Engineer: The target is a bacterial MIP18 family-like domain-containing protein: MVRFTEIRDALMPIEDPEIHLKVLDLGLLYGVEICPGKNGDKVKVLMTLTSPACPYGPMLLAQIHGALAKVAGIRDVEVNLTFDPTWDPRTMATEETLDALGIF

The starting minibinder has 70 residues: HHMLPLGQRLKIMAEALRRLGVSEAKQARLKRFYLRNILAEMDAYEAAFAKAGVSYKDYQDAYRRVEAEQ

Structure prediction before any mutation:
């Protein structure tokens, strides 16, 4: 079964295309579920965007999907977008990322 | 059926921590840890909860009980 560390390593270099900060550091990932299977695992991702109006949302979702599809042991990837709850960087982003965003 | 919406998971987390007598300040700290560390492994969760004075095993048991009541 694929480990969370392998998923994290695959997703770690991915940045939000508008603000060029790491998706994982922004707190855009709301959940990951690993469904084991005999021919490999299915990985389900629940995530959001910094804004519902972000024109690059589909591109970011495709990057997440493509990065996970390359991980050994993953047979299938499902990426689901949600805006519930609304993204809140004050509770969801790392302190370094809040500093980079200028949010206090 | 598998993964609840994040908002619902946070409500269950808060109620589980409340049942264990965790202060609101520590609840907020553990919520931020969870939101910032979705992909962290079990040992990181155990350490963060222990630092807040909460057994991660006790939290998991309370969480499952609250979840089953929903």
């Amino acid at each position: 079964m694929v480990r969370f560390t392998e998923i994290r390593d695959a997703l770690m270099p991915i940045e939000d295309p508008e603000i060029h900060l790491k998706v994982l550091d922004l707190g855009l990932l709301y959940g990951v579920e690993i469904c084991p299977g005999k021919n490999g695992d299915k990985v389900k991702v629940l995530m959001t965007l910094t804004s519902p109006a972000c024109p690059y949302g589909p591109m970011l979702l495709a990057q997440i999907h493509g990065a996970l599809a390359k991980v050994a042991g993953i047979r299938d990837v499902e990426v689901n977008l949600t805006f519930d709850p609304t993204w809140d960087p004050r509770t969801m982003a790392t302190e370094e990322t809040l500093d980079a965003l200028g949010i206090f | 059926h598998h993964m609840l919406p994040l908002g619902q998971r946070l409500k269950i987390m808060a109620e589980a921590l409340r049942r264990l007598g965790v202060s609101e300040a520590k609840q907020a700290r553990l919520k931020r840890f969870y939101l910032r560390n979705i992909l962290a492994e079990m040992d990181a969760y155990e350490a963060a909860f222990a630092k807040a004075g909460v057994s991660y095993k006790d939290y998991q048991d309370a969480y499952r009980r609250v979840e089953a009541e929903q």

How does it sit?

Analyst: All structures and binding outcomes here come from computation, not measurement. Binder Leu39 nestles among target Phe4, Ile7, Arg8, Leu24, Leu29 and Val32. The binder's Met3, Leu6, Arg9 and Ile38 gather around the target's Tyr30 strand, while its second helix meets target residues 90 to 95.

Engineer: Binder Arg36 hydrogen-bonds to the backbone of target Arg90 and Ala93 and forms a salt bridge with Glu95. What does R36Q do?

Analyst: It outperforms the start in silico and is kept. Glutamine retains only the packing and hydrogen bond at Ala93, suggesting the salt bridge is dispensable.

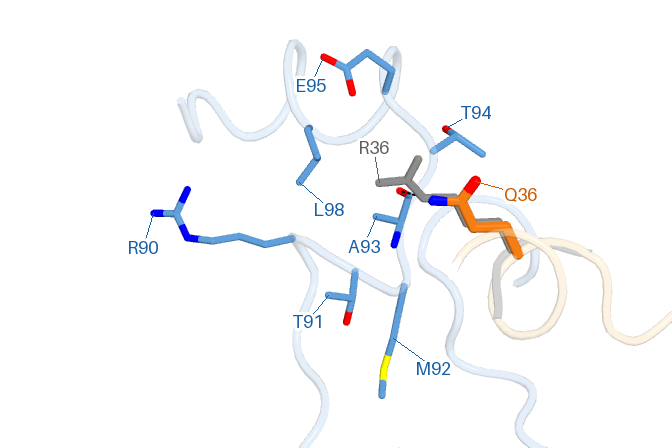
R36Q, old side chain gray and new orange, with target Arg90, Ala93 and Glu95 in blue. Here and below, any dashes link polar atoms that lie close in one sampled model; the text goes by what most predictions agree on, which may be fewer bonds.

Engineer: What about L6F with E41H? Leu6 rests on target Tyr30 and Pro85; Glu41 hydrogen-bonds to the target backbone at Phe4 and Thr5.

Analyst: Predicted affinity decreases sharply, and no reliable pose emerges. Phenylalanine may crowd its site, or histidine may replace glutamate's bonds poorly.

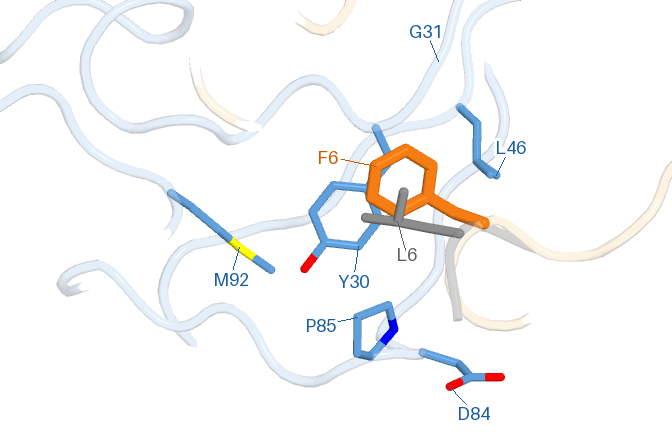
L6F overlaid on the earlier pose, near target Tyr30 and Pro85.

Engineer: And H2K, Q36H and I38A? His2 grazes target Glu33, Gln36 holds target Ala93, and Ile38 covers target Leu29, Tyr30 and Gly31.

Analyst: This variant underperforms badly in silico, with its placement uncertain. Alanine probably sacrifices hydrophobic packing, though no swap is isolated.

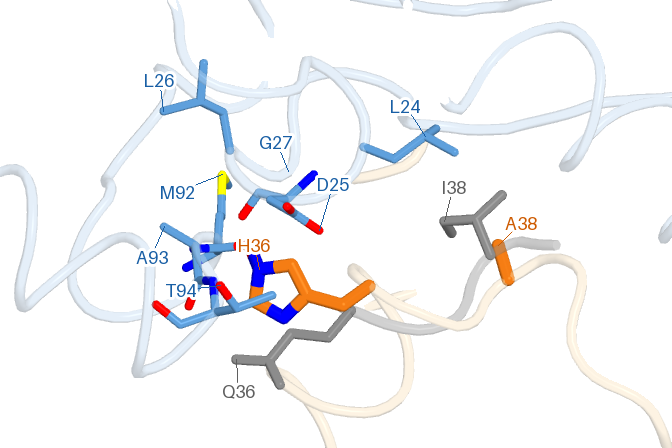
Q36H and I38A with target Leu24, Met92 and Ala93.

Engineer: Binder Gly7 brushes target Pro85, and binder Arg9 hydrogen-bonds to target Tyr30's backbone. How do G7V and R9T fare?

Analyst: They are predicted to diminish binding greatly, leaving no dependable pose. Threonine may be too short for that bond, or valine too bulky.

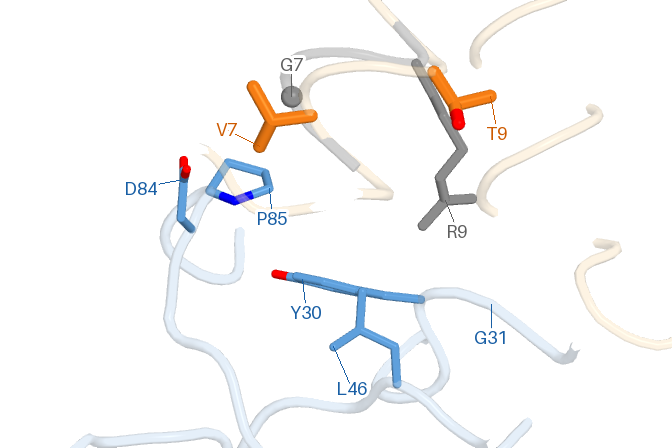
G7V and R9T overlaid on the earlier pose, near target Tyr30 and Pro85.

Engineer: What about E41I alone, replacing the glutamate bonded to target Phe4 and Thr5?

Analyst: Predicted affinity decreases steeply, and the binder has no clear placement. Those residues begin a target helix, where exposed backbone NH groups likely welcome a carboxylate. Isoleucine's side chain cannot accept hydrogen bonds.

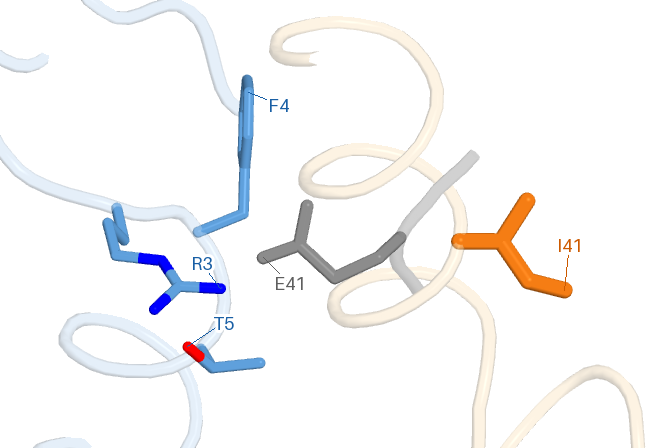
E41I beside target Arg3, Phe4 and Thr5.

Engineer: And L35K, Q36R and R65E? Leu35 lies against target Thr91 and Met92, Gln36 bonds to target Ala93, and Arg65 has no stable contact.

Analyst: The combination underperforms heavily in silico, without a trustworthy pose. Arg36 was compatible with the starting pose, so I suspect lysine's charge at a hydrophobic contact.

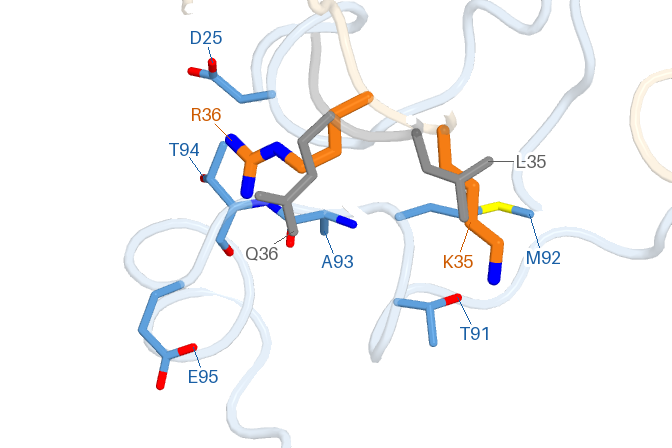
L35K and Q36R overlaid on the earlier pose, near target Thr91, Met92 and Ala93.

Engineer: Neither Leu4 nor Ala44 of the binder consistently touches the target. What happens with L4V and A44E?

Analyst: Predicted affinity increases, and both join R36Q in the best design so far. Glu44 forms a salt bridge with target Arg8, while Val4 stays unengaged. Binder Glu41 also pairs with target Arg3, and binder Met3 reaches target Glu33 and Lys44. Charge pairing plausibly helps, though the swaps aren't separated.

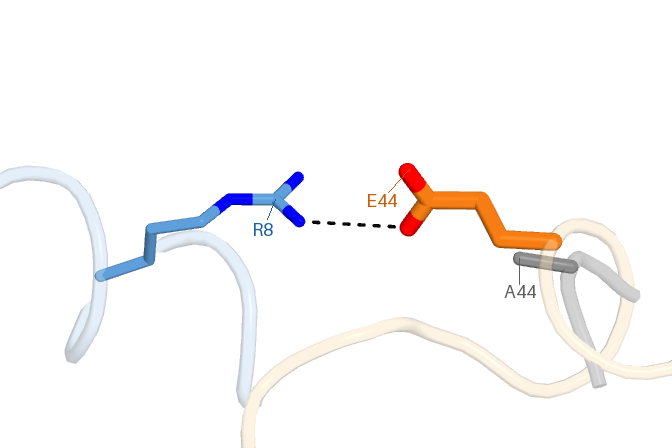
A44E beside target Arg8.

Engineer: How about H1Y, Q36P and A40E? His1 makes a backbone hydrogen bond with target Lys44, Gln36 contacts target Met92 and Ala93, and Ala40 skims target Phe4 and Arg8.

Analyst: They are predicted to diminish binding severely, and the pose is unresolved. Proline could distort the second helix, though the other swaps may contribute.

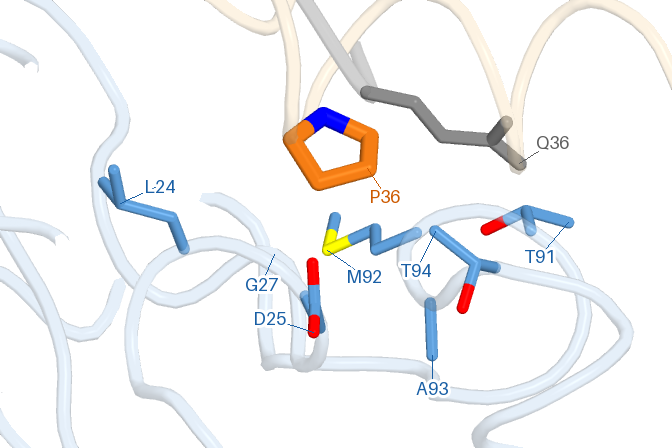
Q36P near target Met92 and Ala93.

Engineer: Binder Met3 spans target Gly31, Val32, Glu33, Lys44 and Leu46, while binder Lys51 lacks a steady partner. What do M3A and K51E do?

Analyst: Predicted affinity decreases greatly. Ala3 only grazes target Glu33, Glu51 stays unengaged, and binder Glu41 loses a hydrogen bond to target Thr5. Alanine is probably too small to cover these strands.

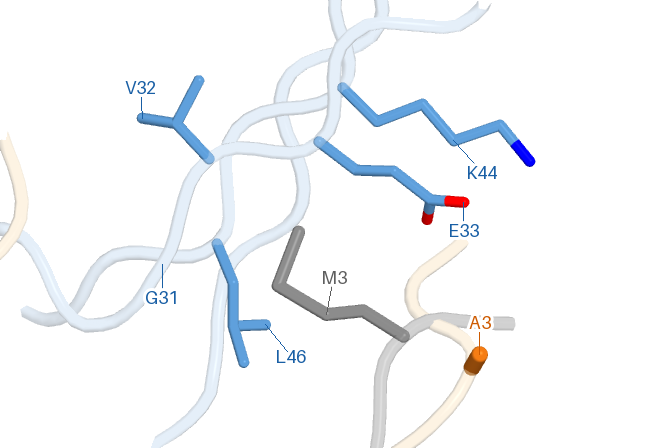
M3A with target Gly31, Glu33 and Leu46.

Engineer: And M3I at that same strand contact, with F33W and A52V at positions lacking stable contacts?

Analyst: This variant outperforms the best design so far in silico, so all three carry forward. Ile3 keeps methionine's contacts and adds target Val45; Trp33 and Val52 gain none. The branched side chain may fit the strands better, though the others could influence the binder's fold.

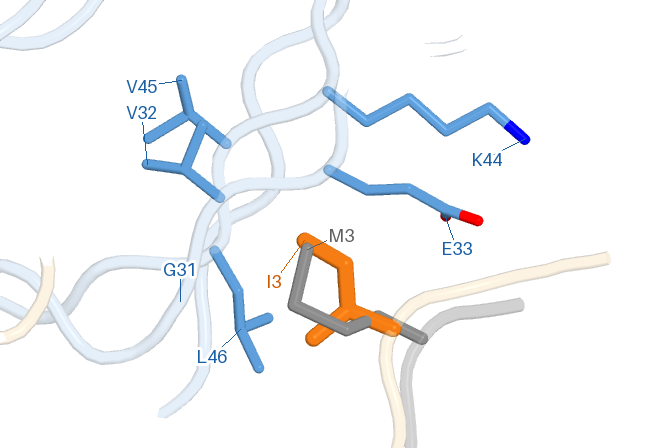
M3I with target Val32, Lys44, Val45 and Leu46.

Engineer: What of L6F, I38L and E41D? Leu6 and Ile38 both touch target Tyr30, and Glu41 engages target Arg3, Phe4 and Thr5.

Analyst: In silico it underperforms by a wide margin, with no convincing pose. Even conservative swaps alter geometry: aspartate shortens the reach and leucine moves a branch. Either could matter, as could the ring.

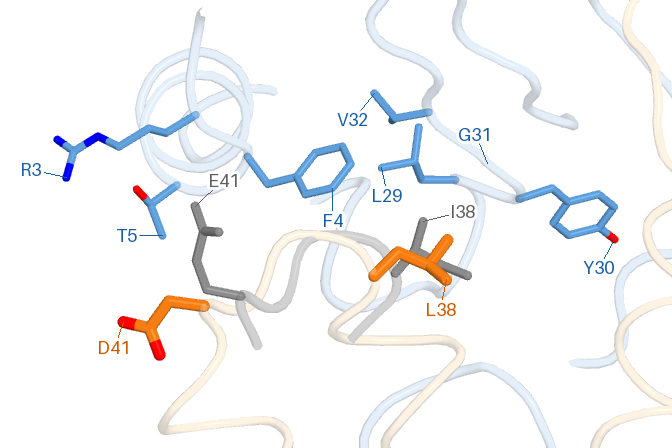
I38L and E41D with target Arg3, Phe4, Thr5 and Tyr30.

Engineer: Suppose Ile38 stays, and L6Y and E41D alter those same contacts around target Tyr30 and Thr5?

Analyst: Predicted affinity again decreases sharply, with the placement unsettled. Both variants combine an aromatic residue at 6 with a shorter acid at 41, so crowding and lost reach remain indistinguishable explanations.

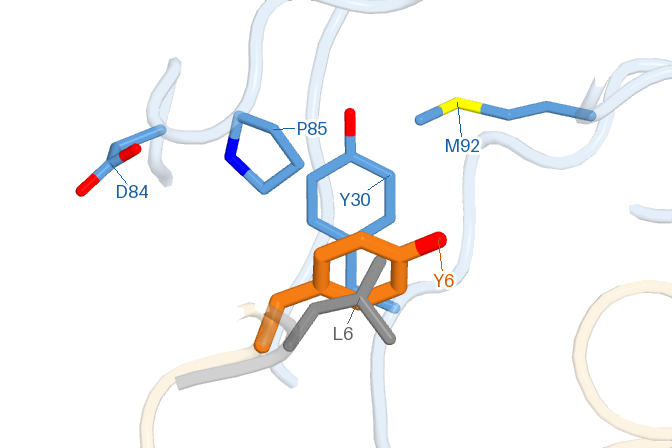
L6Y near target Tyr30 and Pro85.

Engineer: Binder Gln36 touches target Ala93 and bonds to its backbone. What does Q36N do?

Analyst: It is predicted to diminish binding. Asn36 bonds to target Met92's backbone and touches Thr94 instead. Binder Arg32 gains contact with target Glu95, but binder Leu35, Leu39 and Glu41 lose contacts with target Thr91, Leu24 and Phe4, respectively. The shorter amide may pull the binder out of position.

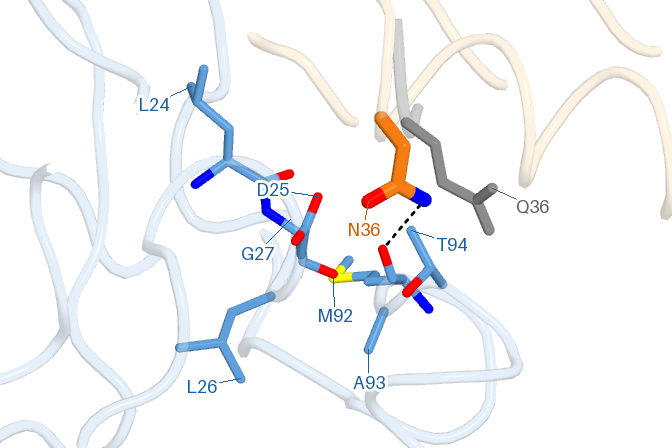
Q36N near target Met92, Ala93 and Thr94.

Engineer: And E15A, D43E and Y45R, where none of the old residues holds a steady target contact?

Analyst: Together they are predicted to boost binding, and they are kept. Glu43 forms a salt bridge with target Arg3, Arg45 brushes target Phe4, and Ala15 stays unengaged. Glutamate's extra reach may explain the gain, but it isn't tested alone.

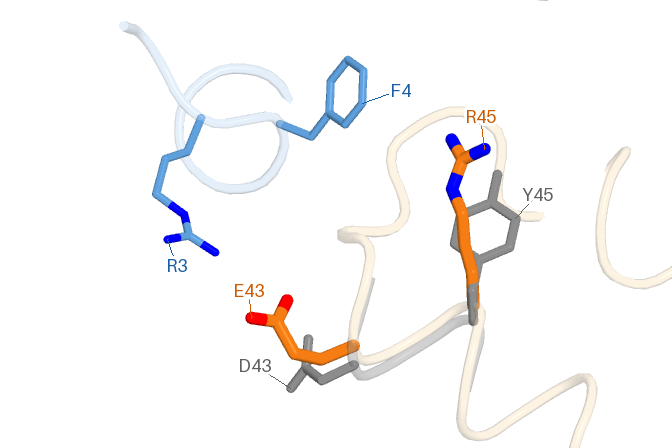
D43E and Y45R beside target Arg3 and Phe4.

Engineer: What about V4Y, R9I and L35P? Val4 skims target Leu46, Arg9 bonds to target Tyr30, and Leu35 rests on target Thr91 and Met92.

Analyst: The variant underperforms drastically in silico and cannot be placed reliably. Isoleucine cannot supply arginine's hydrogen bond, and proline may disrupt the helix.

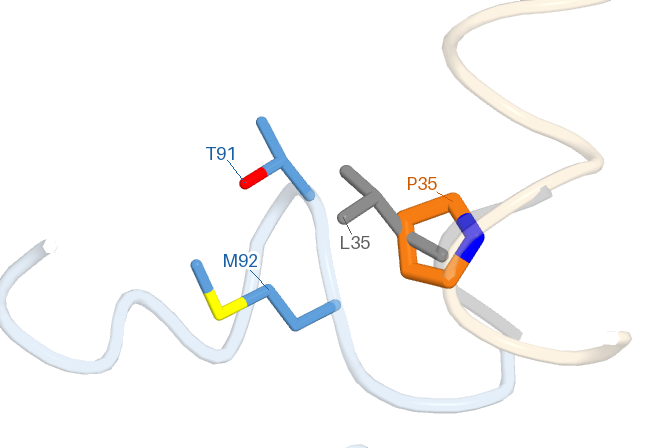
L35P beside target Thr91 and Met92.

Engineer: And L6V with L39M? Leu6 meets target Tyr30 and Pro85, while Leu39 occupies the target pocket around Phe4, Ile7 and Leu29.

Analyst: Predicted affinity decreases greatly, with no credible pose. Both replacements are hydrophobic, so shape probably matters at one or both sites.

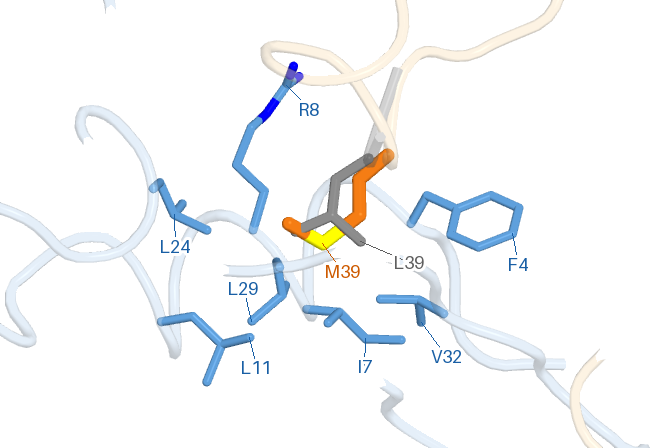
L39M among target Phe4, Ile7, Leu24 and Leu29.

Engineer: Which design is best overall?

Analyst: The one carrying M3I, L4V, E15A, F33W, R36Q, D43E, A44E, Y45R and A52V. It far outperforms the start in silico, with a confidently modelled interface: HHIVPLGQRLKIMAAALRRLGVSEAKQARLKRWYLQNILAEMEEREAAFAKVGVSYKDYQDAYRRVEAEQ

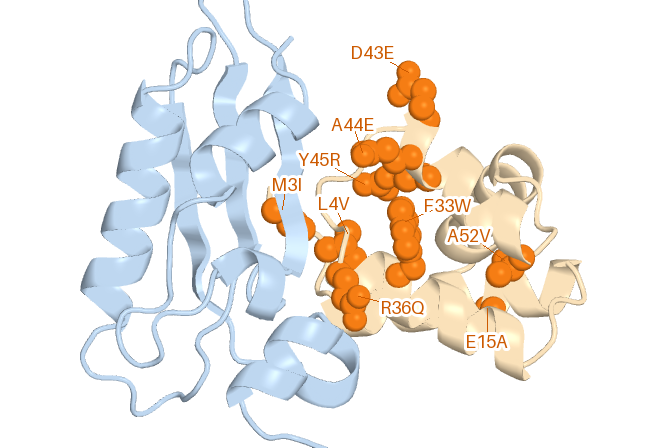
The final complex, target pale blue and binder pale orange, with changed side chains as orange spheres.

Engineer: What does this target want from a binder?

Analyst: The predictions favor aliphatic packing: binder Ile3 across the strands, Leu6 and Ile38 around target Tyr30, Leu35 against target Met92, and Leu39 in the pocket. They favor binder Gln36 bonding to the backbone of target Ala93, and retain binder Arg9's bond to Tyr30. Glutamates suit binder positions 41, 43 and 44, facing the target's helix start, Arg3 and Arg8.

Single swaps argue against isoleucine at 41 and a shorter amide at 36. Less directly, combined swaps discourage alanine at 3 or 38, aromatics at 6, lysine at 35, methionine at 39 and proline in the second helix.